# Fitting a minibinder to lactoylglutathione lyase, edit by edit

How does a small helical protein grip a surface where greasy side chains lie among charged ones? Covering the former is favorable, but stripping water from the latter has a cost. This site on lactoylglutathione lyase from Bacillota posed that problem. Every structure and outcome below was a computer model's judgment of the interface, not a laboratory measurement.

Target sequence: MKLNWVTIRVGDLEKSLFFYTQLLKLEIAARFLSGEREIVMLGSADEAKIELIYEAGKSVETPGKGVTIGLEADDLDALVHLLKENDLALTGPISPNPKLRFFFVKDPDGYSVQLAEHKE

Starting binder: SKFERETREFLRRILAKMRRLLREGRFSRADKRFYRNVIKHIHSDDPRFARLLREMRAVLRAV

Here is the predicted structure of the unmutated complex.
């Protein structure tokens, strides 16, 4: 078993792409149409993906209650500063031990995202 | 570079959507704030994207 992807439905694909690719720097691995849906796969070639699914006329009503997408940041302080400049509210810092620090942020649809930095 | 190509493609999609919202009279205050943040993030005068950024600013002035 390998984790291939996690799928989220999004209400505005351009806002999601700005958040995940321009602010969070995730790579676009694939982009295609599947019937009425526009699909974008985010992540590096050998890693699990976030699958964004956009369908015109469909709203996002209950964004992933109880689910958090955990992402590793190269420079968490720089990323937090960037997100605040883009009018995003963050929860944190939280540090359960000396080797781990993280913040939480909501994506454009309200999905919970955890931005973590590990130290050796 | 891959980053440069992806950013240019993203900005083209953004500009097309901004123009649609303007034509349709559906350009909200929240939309205006979002597109201003996009321009600020790319750095408003970045020479790699100067034409696209100029066109985006022109749409914002017309709102």
């Amino acid at each position: 078993m390998k984790l291939n992807w996690v799928t989220i439905r999004v209400g505005d694909l351009e806002k999601s792409l700005f958040f995940y690719t321009q602010l969070l720097k995730l790579e676009i691995a694939a982009r295609f149409l599947s019937g009425e849906r526009e699909i974008v796969m985010l992540g590096s070639a050998d890693e699990a993906k976030i699958e964004l699914i956009y369908e015109a006329g469909k709203s996002v009503e209950t964004p992933g209650k109880g689910v958090t997408i955990g992402l590793e940041a190269d420079d968490l302080d720089a990323l937090v500063h960037l997100l605040k400049e883009n009018d995003l509210a963050l929860t944190g810092p939280i540090s359960p031990n000396p080797k781990l620090r993280f913040f939480f942020v909501k994506d454009p649809d309200g999905y919970s995202v955890q931005l973590a930095e590990h130290k050796e | 570079s891959k980053f440069e190509r992806e950013t240019r493609e993203f900005l083209r999609r953004i500009l097309a959507k901004m123009r649609r919202l303007l034509r349709e009279g559906r350009f909200s205050r929240a939309d205006k704030r979002f597109y201003r943040n996009v321009i600020k993030h790319i750095h408003s005068d970045d020479p790699r994207f100067a034409r696209l950024l100029r066109e985006m600013r022109a749409v914002l002035r017309a709102v």

Each step edited the running best, initially the starting binder. Its first helix carried F10 and R13 at the interface, and its second carried F34, V38 and H41.

## Step 1: F10Y, R13P, F34L

F10 lay against target L17, F18 and Q22, R13 formed salt bridges with target E14 and E38, and F34 touched target K15 and F18. With all three replaced, the binder was predicted to bind worse. No reliable binding geometry emerged. Proline may have disturbed the helix, though its effect was not isolated.

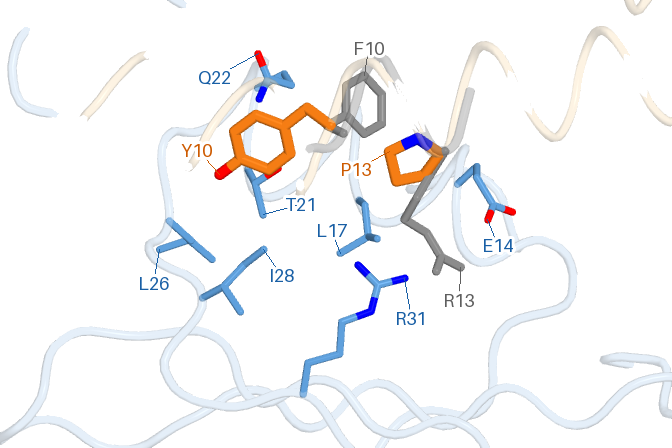
F10Y and R13P overlaid on the earlier pose near target L17, Q22 and R31, with old side chains gray, new ones orange and target residues blue. Each close-up shows one of several predicted models, with close polar atoms joined by dashes; the text goes by what most predictions agree on, which may be fewer bonds.

## Step 2: F10Y

This edit added only a hydroxyl to the ring touching target L17, F18 and Q22. Carrying it, the binder formed a weaker predicted interaction than the running best. Its placement was uncertain, perhaps because a hydroxyl is costly to bury in a largely nonpolar patch.

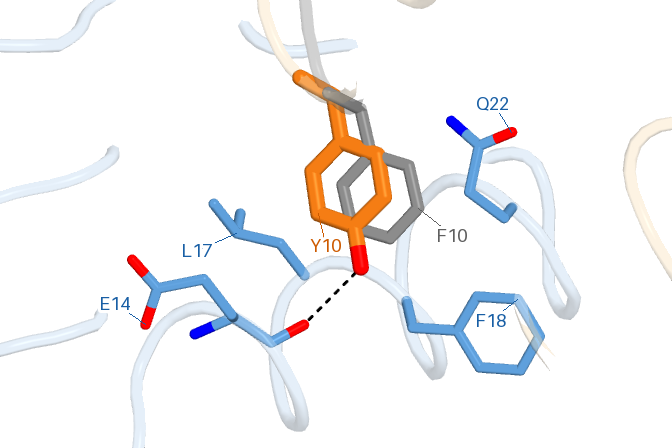
F10Y beside target E14, L17, F18 and Q22.

## Step 3: E6T

E6, in the first helix, only grazed target I28. With E6T, predicted binding came out stronger, making this the running best. T6 nestled against target T21, E27 and I28 and hydrogen-bonded to the I28 backbone. Threonine's short reach probably suited this loop, and removing a negative charge near target E27 may have helped.

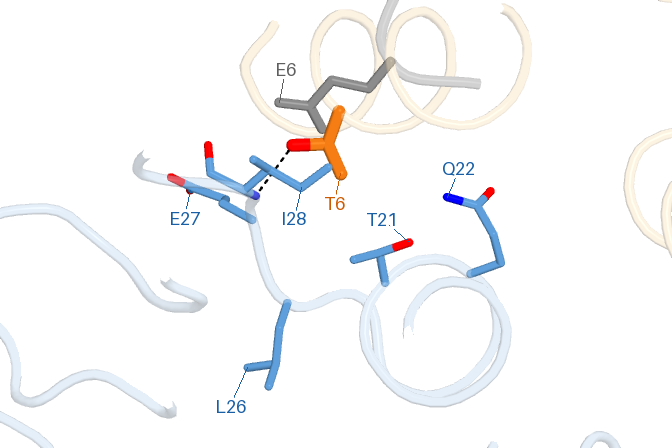
E6T beside target T21, E27 and I28.

## Step 4: F10A

F10A removed the ring resting on target L17, F18 and Q22. The binder was predicted to bind far worse. It could not be placed reliably, probably because a methyl group left that patch unfilled.

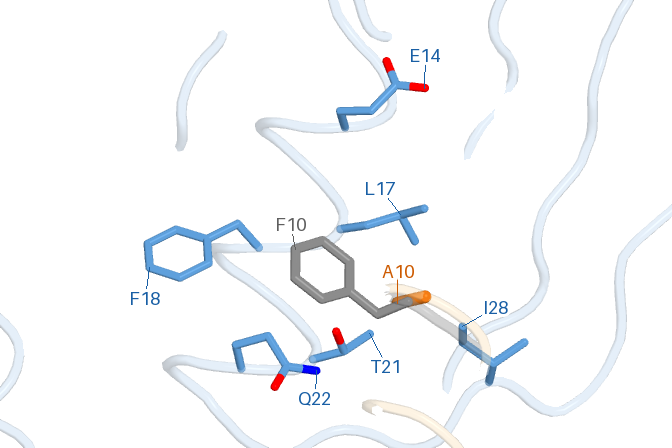
F10A overlaid on the earlier pose near target L17, F18 and Q22.

## Step 5: T6L, F34Q, H41Y

T6 held the target's I28 loop, F34 touched target E14, K15 and F18, and H41 met target F18, L82 and Q22. The edited binder formed a far weaker predicted interaction. Its position was unresolved. Lost backbone hydrogen bonds or lost aromatic packing could have contributed.

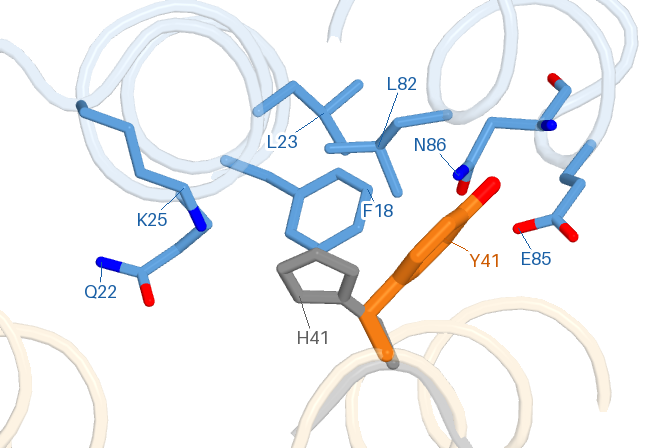
H41Y overlaid on the earlier pose near target F18, Q22 and L82.

## Step 6: R13M

R13 paired with target E14 and E38 and touched L17, but sat near the target's positive R31. With R13M, predicted binding came out far stronger, and the edit was kept. M13 lay against target L17 and R31, while binder Y35 gained a hydrogen bond to target E14. Trading charge repulsion for flexible nonpolar packing apparently outweighed the lost salt bridges.

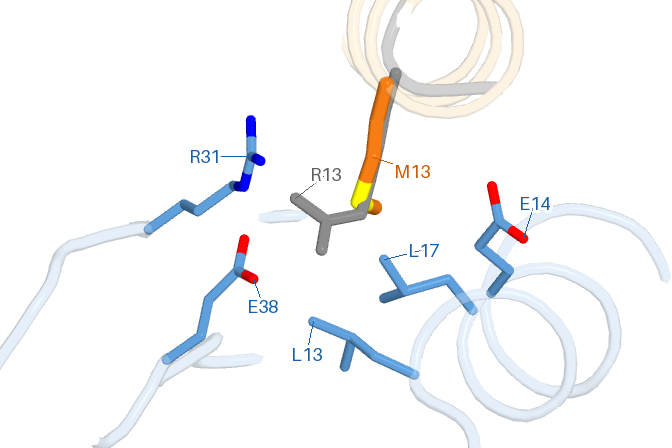
R13M among target E14, L17, R31 and E38.

## Step 7: I14A

I14A shortened a first-helix side chain that leaned on target E14. The binder was predicted to bind about equally well, so the running best stood. A14 scarcely reached the target, while binder K17 regained a salt bridge to target E14. The isoleucine's bulk seemed dispensable.

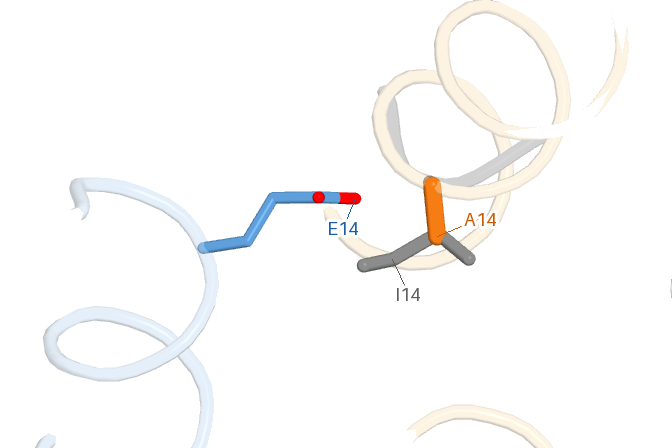
I14A beside target E14.

## Step 8: I14K

I14K put a positive charge where isoleucine touched target E14. Carrying it, the binder formed a far weaker predicted interaction. No dependable structure was available to explain why, though repulsion from target K15 was one possibility.

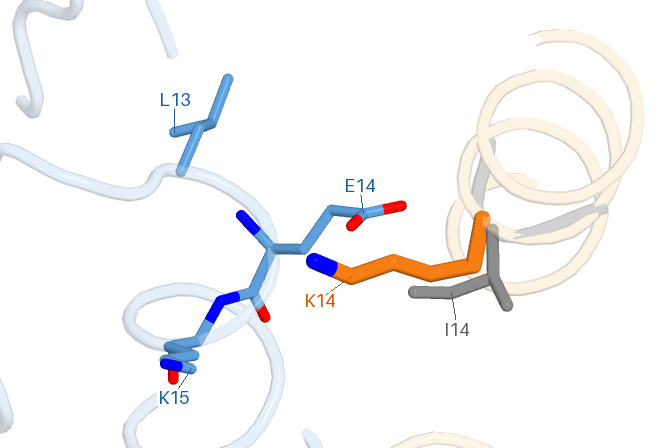
I14K overlaid on the earlier pose near target L13, E14 and K15.

## Step 9: F3E, F10S, N37Q

F3 touched target K25, F10 covered target L17 and F18, and N37 hydrogen-bonded to target N86. With these edits, predicted binding came out far weaker. The binder had no clear placement. Losing the F10 ring was a plausible cause, given F10A, but the other edits may have contributed.

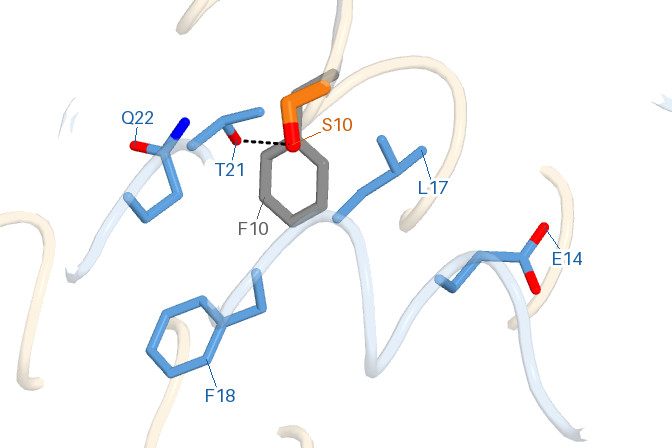
F10S beside target L17, F18 and Q22.

## Step 10: M13R, Y35R, I42R

Arginines replaced M13, which touched target L17 and R31, Y35, which bonded to target E14, and I42, which brushed target Q22. The binder was predicted to bind far worse. Its contacts could not be trusted. Reversing R13M probably hurt, and the other arginines' share was unknown.

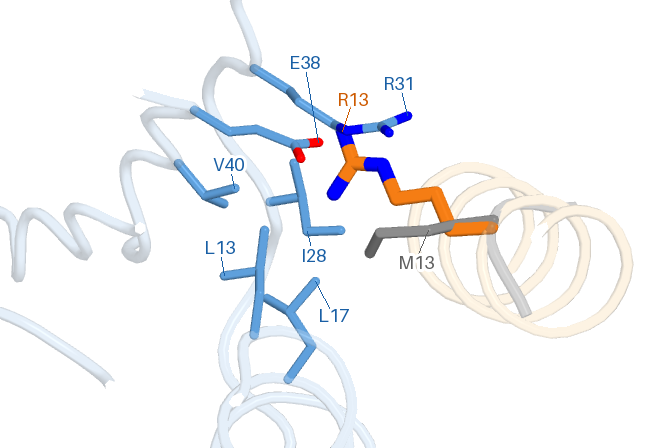
M13R overlaid on the earlier pose near target L17, R31 and E38.

## Step 11: Y35F

Y35F removed the second-helix hydroxyl that bonded to target E14. The predicted interaction roughly matched that of the running best, which stayed. F35 made no lasting target contact, but binder M13 reached target L13 and binder K17 paired with target E14, possibly compensating.

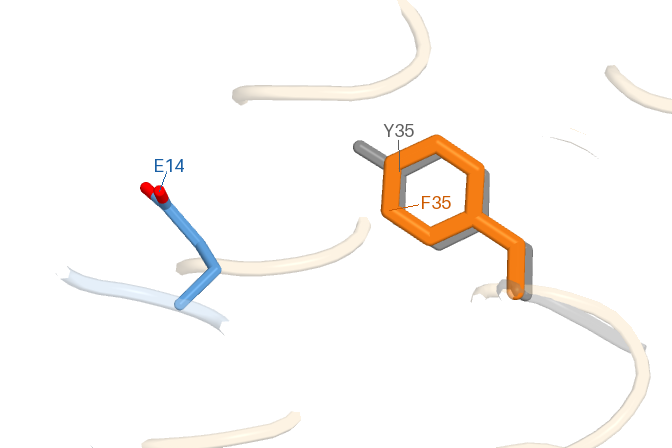
Y35F beside target E14.

## Step 12: F10M, F34Y, I42H

F10 and F34 both met target F18, while I42 skimmed target Q22. With these edits, predicted binding came out far weaker. No convincing arrangement emerged. Altering both rings may have spoiled the fit around target F18, though no single edit could be blamed.

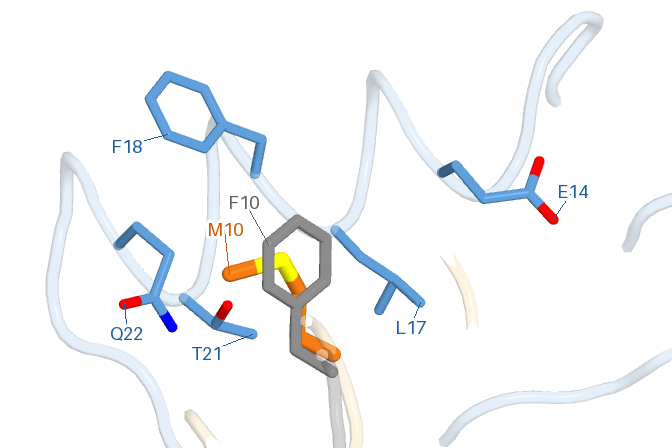
F10M beside target L17, F18 and Q22.

## Step 13: T6Q

T6Q lengthened the residue tucked against target T21, E27 and I28. The binder was predicted to bind worse. Q6 hydrogen-bonded to the target backbone at L26 and I28 but lost T21, and binder M13 left target R31. A compact fit seemed to matter more than added hydrogen bonding.

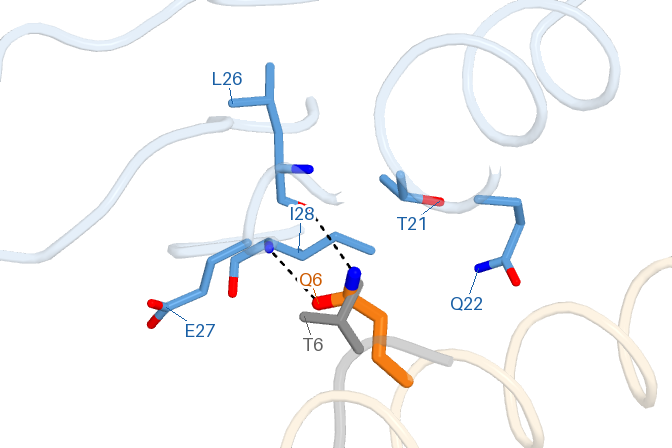
T6Q beside target T21, L26, E27 and I28.

## Step 14: T6A, I14A, H41R

T6 and H41 bonded to the target backbone at I28 and Q22 respectively, and I14 touched target E14. The edited binder formed a weaker predicted interaction. A6 touched only target I28, A14 grazed target E14, and R41 gained a salt bridge to target E85. Both backbone bonds were gone, which may explain the decline.

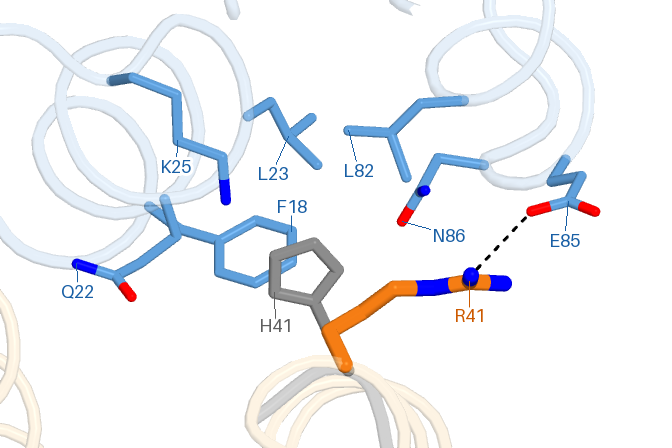
H41R among target F18, Q22, L82 and E85.

## Step 15: M13R, A16P, H41R

M13 touched target L17 and R31, A16 had no lasting partner, and H41 met target F18, Q22 and L82. With these edits, predicted binding came out weaker. R13 paired with target E38 but approached R31, while R41 kept the backbone bond but neared target K25. Either repulsion, or helix strain from the noncontacting P16, could have been responsible.

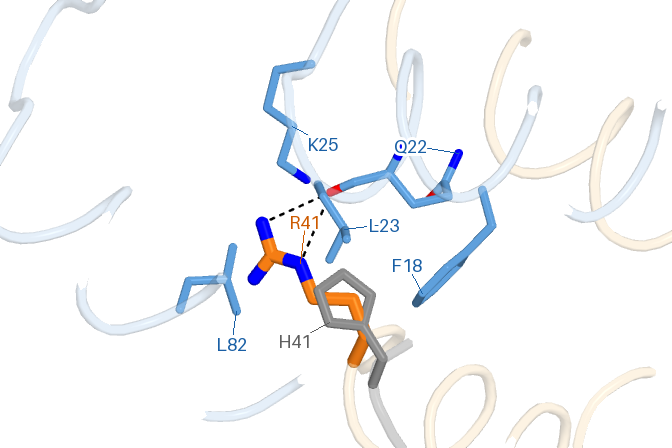
H41R among target F18, Q22, K25 and L82.

## Step 16: T6I, M13Y, V38W

T6 held the target's I28 loop, M13 met target L17 and R31, and V38 touched target F18. With all three enlarged, the binder was predicted to bind far worse. Its placement was uncertain, leaving crowding and loss of threonine's hydroxyl as possible reasons.

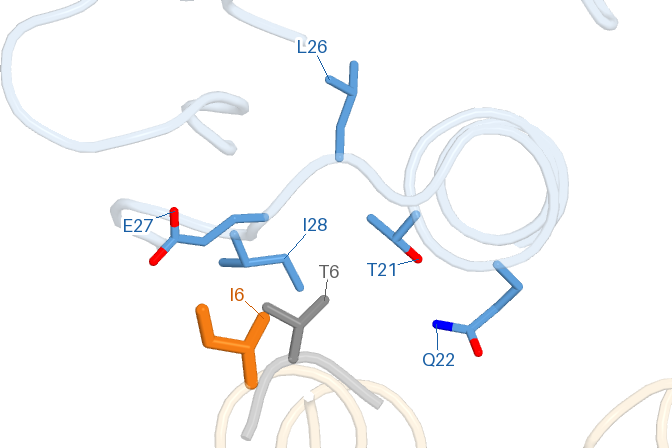
T6I overlaid on the earlier pose near target T21, E27 and I28.

## Step 17: F3A, I14A, Y35F

F3 rested on target K25, while I14 and Y35 contacted target E14. Carrying these edits, the binder formed a stronger predicted interaction and became the running best. The new side chains made little or no target contact, but binder E9 paired with target R31, binder K17 paired with target D12, and binder M13 reached target L13. The helix may have settled differently. I14A and Y35F had each been neutral alone, suggesting F3A or the combination, but F3A was never tried alone.

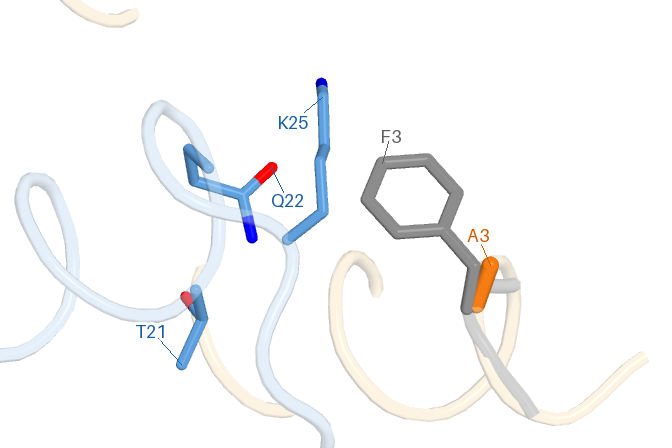
F3A beside target T21, Q22 and K25.

## The final design: F3A, E6T, R13M, I14A, Y35F

The design from step 17 was the best overall, with a confidently modelled interface and far stronger predicted binding than the start.

Final binder: SKAERTTREFLRMALAKMRRLLREGRFSRADKRFFRNVIKHIHSDDPRFARLLREMRAVLRAV

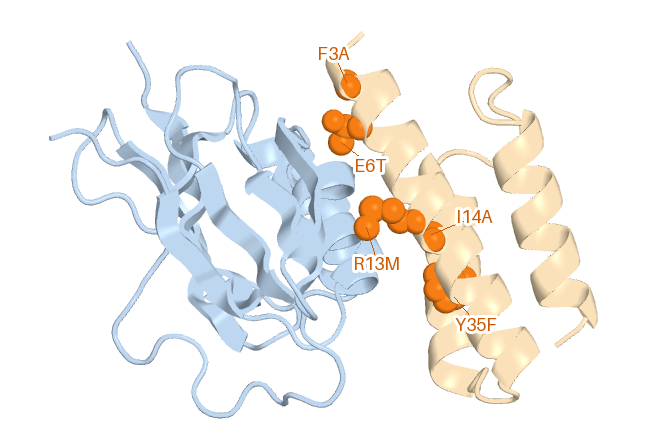
The final complex, with the target pale blue, the binder pale orange and side chains that differ from the start as orange spheres.

## What this target wants

The predictions favored a nonpolar center over target L17 and F18, built from binder F10, M13, F34 and V38. Position 10 did best as phenylalanine, and position 13 preferred uncharged methionine to arginine beside target R31. At position 6, compact threonine combined close packing with a hydrogen bond to the target's I28 backbone.

Binder H41 similarly bonded to the target's Q22 backbone, although it, F34 and V38 were only edited in combinations, so their requirements were less certain. Around the edge, binder T7 and N37 supplied hydrogen bonds, and binder E9 and K17 supplied salt bridges.

The predictions disfavored removing or hydroxylating the ring at position 10, glutamate or glutamine at 6, arginine at 13 and lysine at 14. Overall, they favored a snug fit without nearby like charges over simply adding polar contacts.